Side-chain replacements in a nanobody against sigma-70

The target is RNA polymerase subunit sigma-70 from Haloferax, or possibly one domain of it.

Target sequence: MDSNIITEVYALPERLGLPYAFTRIDAVYIWTLGGYQVARNPDDYPIFVAVLESDVSSWQSFFEEYHIPSAFERQPETEVEGPLQVVLEPRPNLSTTTVEGHPVITLQETLEYARENSCHFGSAIPVLQEQYDATEE

Starting nanobody sequence: QVQLQESGGGLVQAGGSLRLSCKASGIAVSDVFTTWYRQAPGKERELVALIWSAGYTSTVDSVKGRFTISRDNVQNTVYLEMNNLKPEDTAVYYCNAFDATTREDYWGQGTQVTVSS

Structure prediction before any mutation:
Amino acid sequence: MDSNIITEVYALPERLGLPYAFTRIDAVYIWTLGGYQVARNPDDYPIFVAVLESDVSSWQSFFEEYHIPSAFERQPETEVEGPLQVVLEPRPNLSTTTVEGHPVITLQETLEYARENSCHFGSAIPVLQEQYDATEE
Amino acid sequence: QVQLQESGGGLVQAGGSLRLSCKASGIAVSDVFTTWYRQAPGKERELVALIWSAGYTSTVDSVKGRFTISRDNVQNTVYLEMNNLKPEDTAVYYCNAFDATTREDYWGQGTQVTVSS
């Protein structure tokens, strides 16, 4: 997928002004400073955003304004209009940090996610672990 | 140093057509996310159409099939082609360019479109 569109995708949620954090695959990408990429379908580029449960309607309206489909789980390409979709992960609370200007779930949670999905992220785990160990200093 | 200049507005009868232009300088239209907005007096600004830096486009339902957004990278210009205009399309039309790398928005001064019945 075009690098400009990835940059635009990651910048868009900030425009609403509500709390959020990138999660799942996007959290691994952000914490590895773009050093770990998972091949994605160039015509279907989902982003994973954790949001507060109380804000779900506002996020849905926001993405609808930009004609970006949003749902609580990844939708089939045949049901998605345009190049992007958003997977919203509602939470009662958000624990976030900022990496390279992007709000993201904690490194600990990202490590847990990567370990639970090690068939996809096995080579990322040592990178994330080294980063985690450095913050103990 | 970045400037956007809208043009092509005017007075038109219902059912008529106009093409708006957003000429950019100081930034390439192929590098930004460009949006056309409109604002009628006393109303909030509303999104009309958009084009991503990669060239994907969309339009809101109220103008779908009547308005088309397009881009000419050589002329560094984004267009809004408006057909079958209706009185409710009367508004000031603005282009916005968003540079996702710098997180900066740029706005034009707007161009008036007036559709008489």

Every structure and effect described here comes from a computer prediction of the interface, not from a measurement.

1. The first round examines T101S and D105S in the binder's CDR3 loop. Thr101 only grazes target Thr7, while Asp105 forms a salt bridge with target Arg15. Predicted binding is greatly diminished relative to the parent, meaning the best design so far, here the starting sequence. The variant cannot be placed reliably on the target and is dropped. Losing the charge pair is the likelier cause, although the two replacements are not separated.

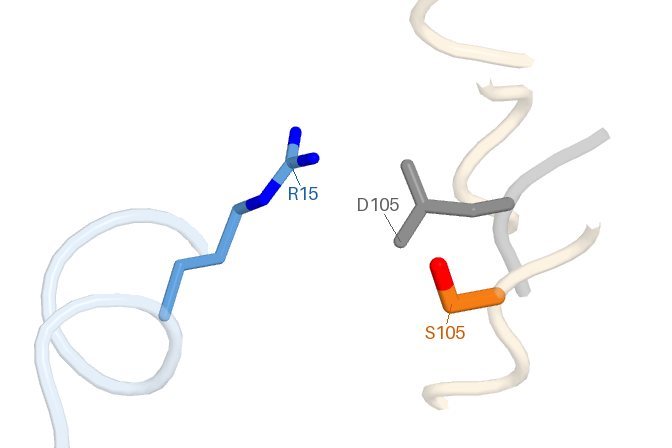
D105S beside target Arg15, with the old side chain in gray, the new one in orange and the target in blue. Here and below, any dashes link polar atoms that lie close in one sampled model; the text goes by what most predictions agree on, which may be fewer bonds.

2. N96I and R103F also change CDR3. Asn96 brushes target Arg15, while Arg103 rests against target Ala11, pairs with Glu14 and hydrogen-bonds to Histidine 102 (His102). Adding these replacements is expected to make binding much weaker. No dependable binding position emerges, possibly because phenylalanine offers neither the charge nor the hydrogen bonds of arginine.

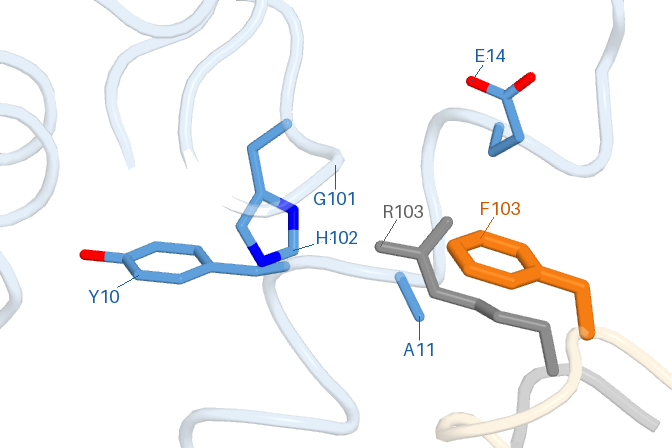
R103F with target Ala11, Glu14 and His102.

3. This round combines S58A in CDR2, where Ser58 lies against target His67, with R103P at the same CDR3 arginine. With both introduced, predicted affinity falls. Ala58 still touches His67, but Pro103 makes no lasting contact with the target. The missing arginine interactions may explain the drop, though the lost serine hydroxyl could contribute.

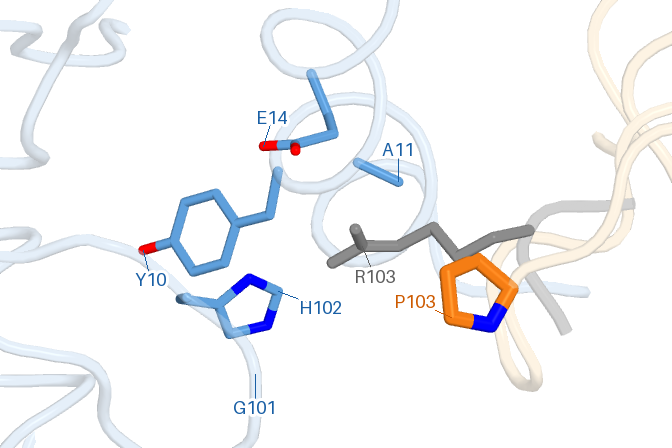
R103P with target Ala11, Glu14 and His102.

4. Next come S53P in CDR2 and N96A in CDR3. Ser53 hydrogen-bonds to target Glu8 through both backbone and side chain, whereas Asn96 hardly reaches target Arg15. After these replacements, computed affinity is lower, and the modelled complex is too uncertain to show new contacts. Proline has neither a backbone NH nor a hydroxyl, so it probably cannot hold Glu8 as serine does.

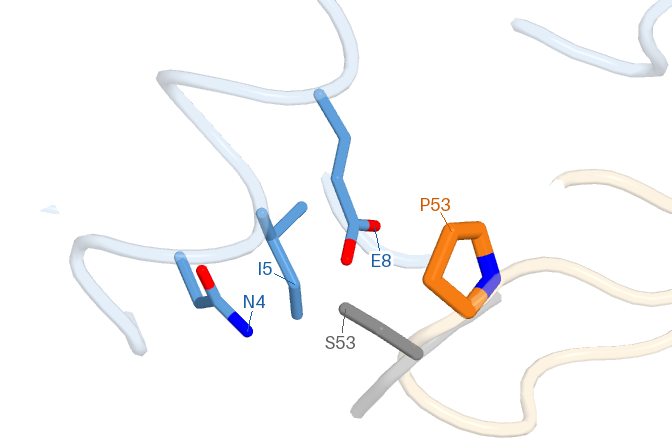
S53P near target Asn4, Ile5 and Glu8.

5. Here V32I in CDR1 is examined with D105S. Val32 skims target Glu8, and Asp105 pairs with target Arg15. Predicted binding is sharply diminished, with no reliable placement, so the starting sequence remains the parent. Both rounds containing D105S fare similarly with different companions, which points to the salt bridge without isolating it.

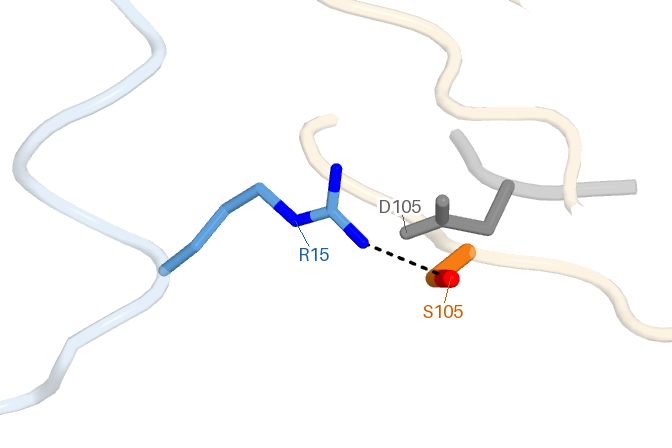
D105S next to target Arg15.

6. F33I changes CDR1, and T59Q changes CDR2. Phe33 leans on target Tyr66 and makes a backbone hydrogen bond to target Glu8, while Thr59 just brushes target His67. Adding the pair is predicted to make binding tighter, and both enter the new parent. Ile33 now sits against target Glu8 and Leu12, while Gln59 still only brushes His67. The smaller, branched isoleucine may fit this target helix better, but the gain belongs to the pair.

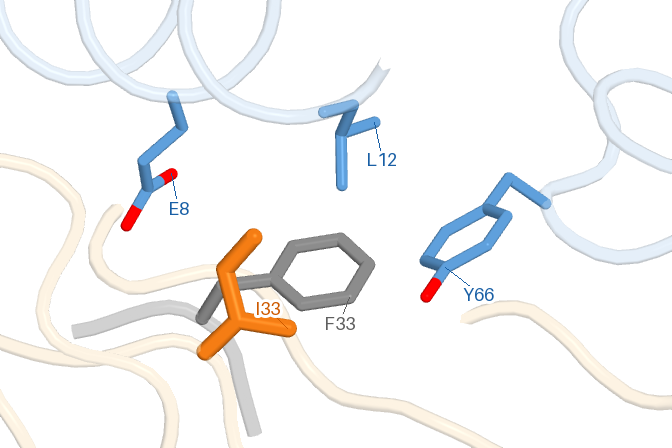
F33I among target Glu8, Leu12 and Tyr66.

7. W52F and S53R alter neighbours in CDR2. In this parent, Trp52 nestles among target Glu8, Val9, Leu12 and Ile68, and Ser53 hydrogen-bonds to Glu8. With the two introduced, modelled affinity falls steeply, and no convincing complex forms. Arginine might seem a natural partner for glutamate, but it may be too long for serine's place, and phenylalanine probably fills less of tryptophan's space.

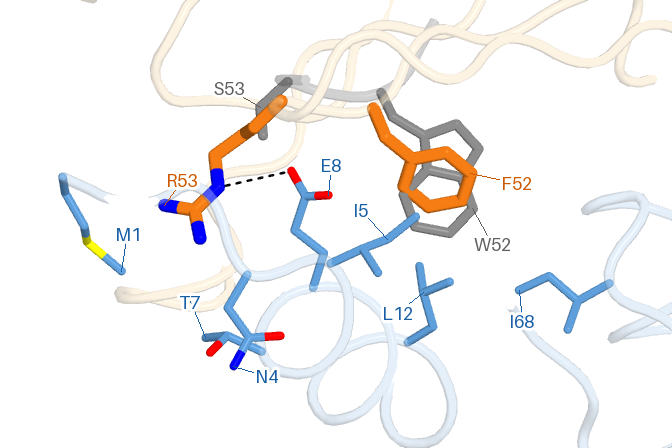
W52F and S53R with target Ile5, Glu8, Leu12 and Ile68.

8. W52A acts alone on the same tryptophan, which spans the target's Glu8 helix and the loop residue Ile68. After this replacement, predicted affinity is far lower, and the binder's position becomes uncertain. This time the effect belongs to one residue. A methyl group cannot cover what an indole ring covers, suggesting that Trp52 is a hydrophobic anchor.

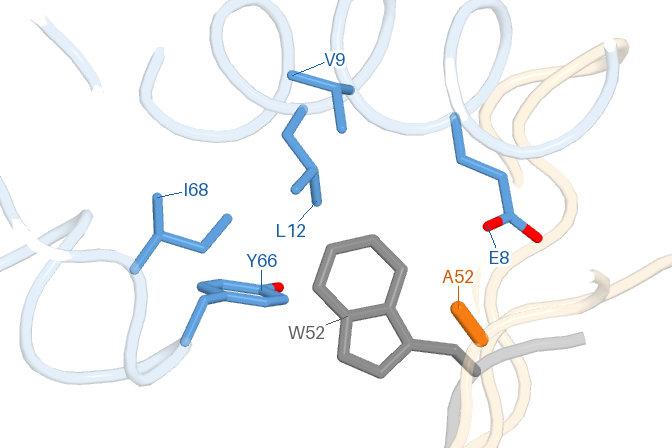
W52A with target Glu8, Val9, Leu12 and Ile68.

9. This round examines R103Q and D105R in CDR3, where Arg103 pairs with target Glu14 and Asp105 with target Arg15. Computed binding is heavily diminished, and there is no trustworthy arrangement to inspect. Charge offers a plausible reason: glutamine removes the positive partner of Glu14, while the new arginine would face another arginine.

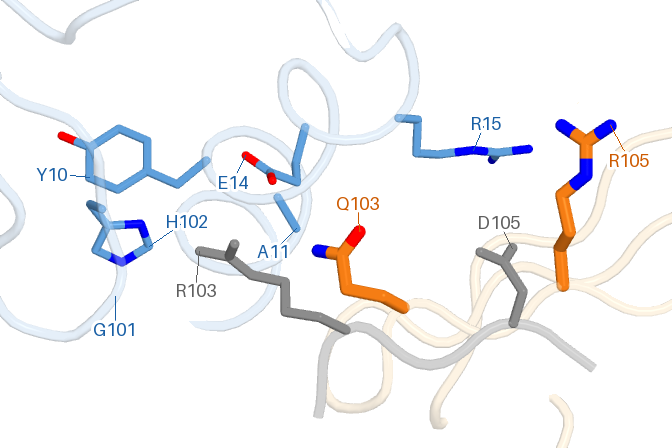
R103Q and D105R with target Glu14, Arg15 and His102.

10. I33F restores the original CDR1 residue, and F98D changes CDR3. Ile33 touches target Glu8 and Leu12, and Phe98 lies across target Ala11 and Arg15. Adding both is expected to make binding far weaker, and no clear binding position remains. Since the starting design forms an interface with Phe33, suspicion falls more on aspartate, which puts a charge where a nonpolar ring sat.

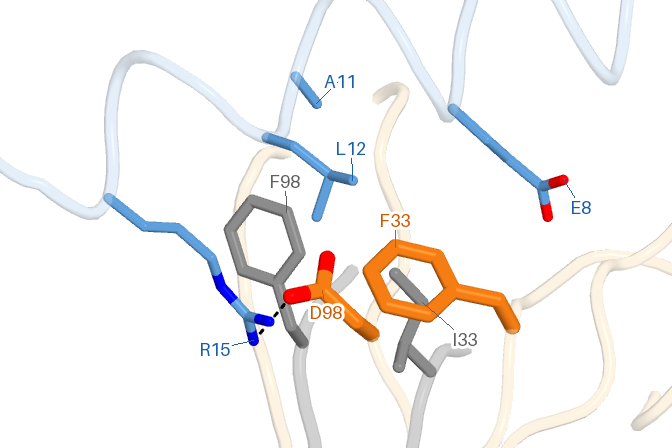
I33F and F98D along target Glu8, Ala11, Leu12 and Arg15.

11. A54I in CDR2 comes with F98V in CDR3. Ala54 scarcely meets target Asp2, while Phe98 covers target Ala11 and Arg15. With these introduced, predicted affinity drops a long way, and the parent from round 6 stays. The new contacts cannot be read reliably. Valine may be too short to stand in for the ring, though crowding by Ile54 is also possible.

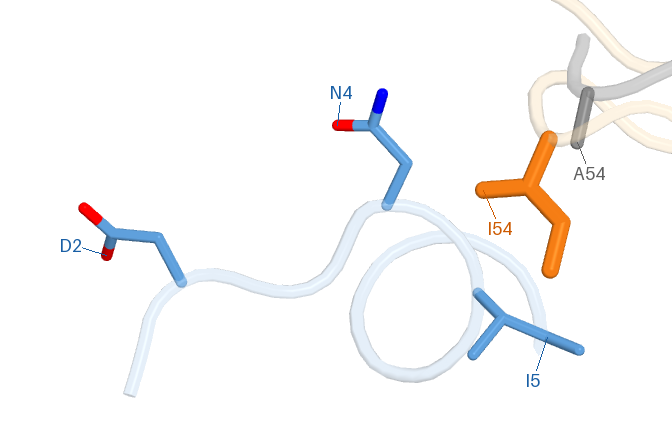
A54I near target Asp2, Asn4 and Ile5.

12. A54N and Y56W both lie in CDR2, where Ala54 grazes target Asp2 and Tyr56 rests on target Ile5. After the pair, computed affinity is higher, and both are carried forward. Asn54 meets Ile5, and Trp56 spreads over target Met1, Ile5, Pro42, Tyr45, Pro83 and Leu84. Binder Trp52 also reaches Leu84. Broader coverage of this largely nonpolar patch appears to outweigh two losses: a hydrogen bond from binder Tyr37 to target Arg15, and the salt bridge from binder Arg103 to target Glu14.

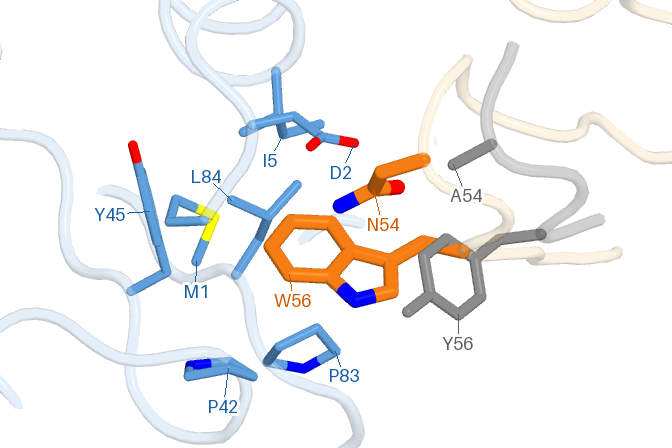
Y56W and A54N with target Ile5, Pro42, Tyr45, Pro83 and Leu84.

13. Here S58N is examined alone. In the current parent, this CDR2 serine touches target His67 and hydrogen-bonds to the backbone of target Tyr66. Predicted binding is enhanced, and the variant becomes the parent. Asn58 bonds to the backbone of His67 instead. Its somewhat longer amide side chain may meet this target loop at a better distance or angle.

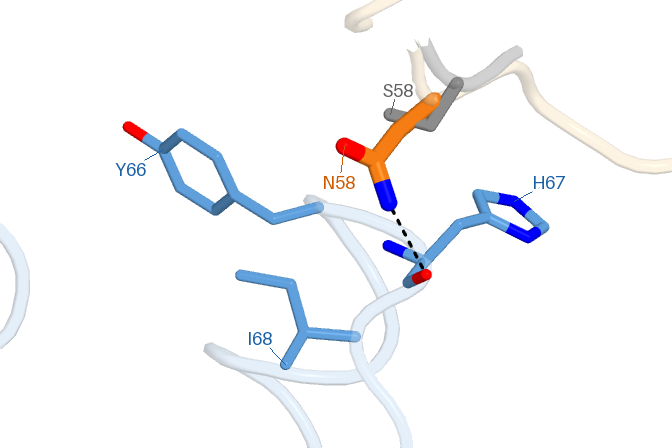
S58N beside target Tyr66, His67 and Ile68.

14. N58D in CDR2 is paired with A100V in CDR3. Asn58 holds the backbone of target His67, and Ala100 tucks against target Thr7 and Glu8. Adding these is predicted to weaken binding greatly, leaving no credible placement. Aspartate cannot donate a side-chain hydrogen bond as asparagine can, and valine may crowd the target helix. Either or both could be responsible.

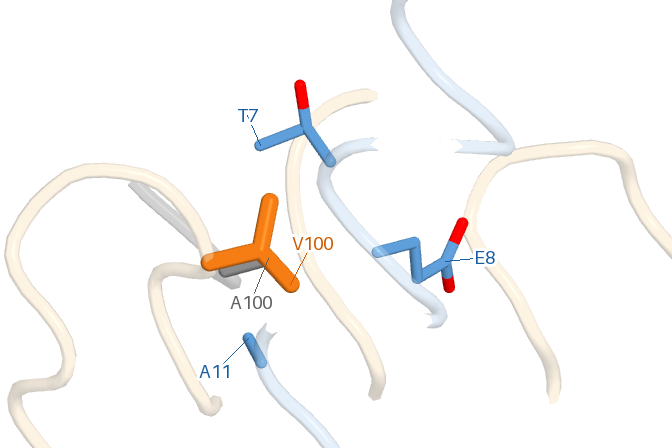
A100V with target Thr7, Glu8 and Ala11.

15. N58Q adds one methylene to the CDR2 side chain that bonds to the backbone of target His67. With it introduced, modelled affinity falls sharply, so Asn58 stays. Gln58 still touches His67 but lacks the hydrogen bond. Because the amide group is unchanged, the result suggests that reach matters as much as chemistry here.

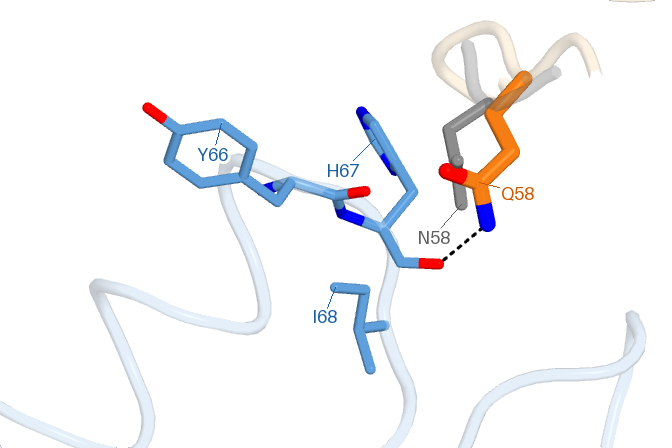
N58Q beside target Tyr66, His67 and Ile68.

16. S30G in CDR1 accompanies D105R in CDR3. Ser30 lightly touches target Asn4, and Asp105 pairs with target Arg15. After both, predicted affinity is much lower. Gly30 has no stable contact, Arg105 lies against the similarly charged Arg15, and binder Trp52 loses touch with target Leu12. Turning an attraction into a repulsion is the likely cost, consistent with every earlier round that removes this aspartate.

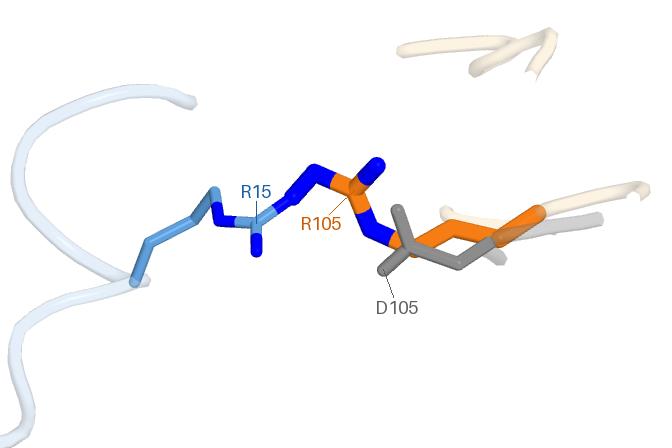
D105R next to target Arg15.

17. This round examines S30R, at the CDR1 serine that brushes target Asn4. Computed binding is essentially unaffected, and the parent is retained. Arg30 finds no consistent partner, and binder Trp56 slips away from target Pro42 without evident cost. Position 30 probably lies too near the rim to matter much.

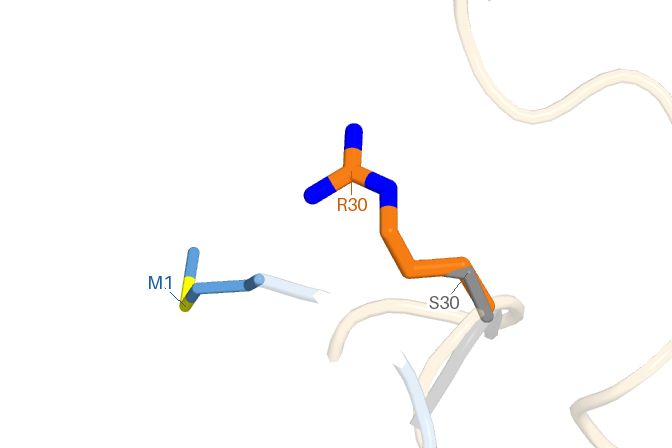
S30R with target Met1.

18. Q59N changes CDR2, and F98W changes CDR3. Gln59 now hydrogen-bonds through its backbone to target His67, and Phe98 covers target Ala11 and Arg15. Adding the pair is expected to leave binding about the same, and neither is kept. Asn59 preserves the backbone bond, Trp98 adds target Leu12 to the old ring's contacts, and binder Asn58 gains a hydrogen bond to the backbone of target Tyr66. The contacts do not explain why these additions bring no gain.

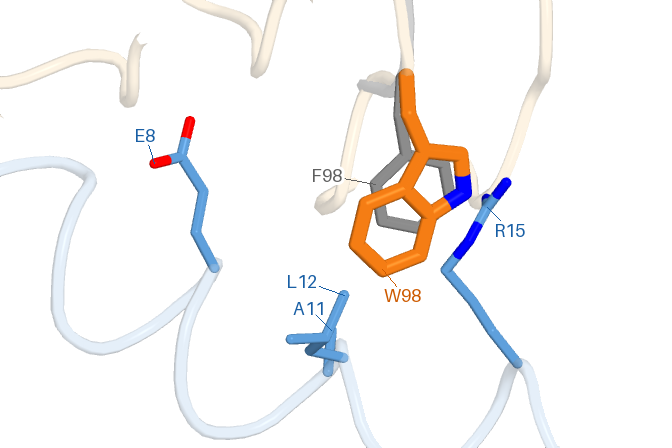
F98W along target Glu8, Ala11, Leu12 and Arg15.

The best design overall comes from round 13 and carries F33I, A54N, Y56W, S58N and T59Q. Its predicted binding is far better than that of the starting nanobody, and its interface is modelled with confidence.

Final sequence: QVQLQESGGGLVQAGGSLRLSCKASGIAVSDVITTWYRQAPGKERELVALIWSNGWTNQVDSVKGRFTISRDNVQNTVYLEMNNLKPEDTAVYYCNAFDATTREDYWGQGTQVTVSS

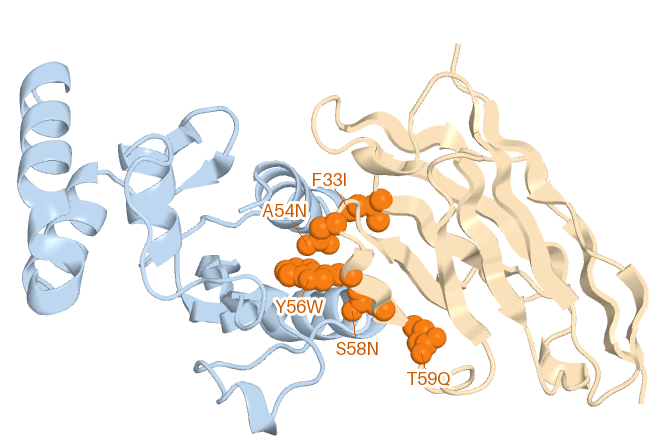
The final complex, with the target in pale blue, the binder in pale orange and side chains that differ from the start as orange spheres.

Against this target, the predictions favor large aromatic side chains in CDR2. Binder Trp52 covers target Ile5, Glu8, Val9, Leu12, Ile68 and Leu84, while Trp56, which arrives together with Asn54, extends to target Pro42, Tyr45 and Pro83. Short polar residues complete the fit: binder Ser53 holds target Glu8, and Asn58 holds the backbone of target His67. Ile33 and Gln59 are favored as a pair. The framework also touches target Tyr66 and His67 and pairs its Lys64 with target Glu81, though no round tests these positions.

In CDR3, the predictions favor an aromatic ring at 98, a small residue at 100 and complementary charges. Binder Asp105 faces target Arg15, and Arg103 faces target Glu14, a salt bridge that is present again in the final model. These preferences rest on paired replacements, so they are less certain. The clearest things to avoid are stripping the ring from position 52 and lengthening Asn58 to glutamine. The predictions also lean against proline or arginine at 53, removing the positive charge at 103, and neutralizing or reversing the charge at 105.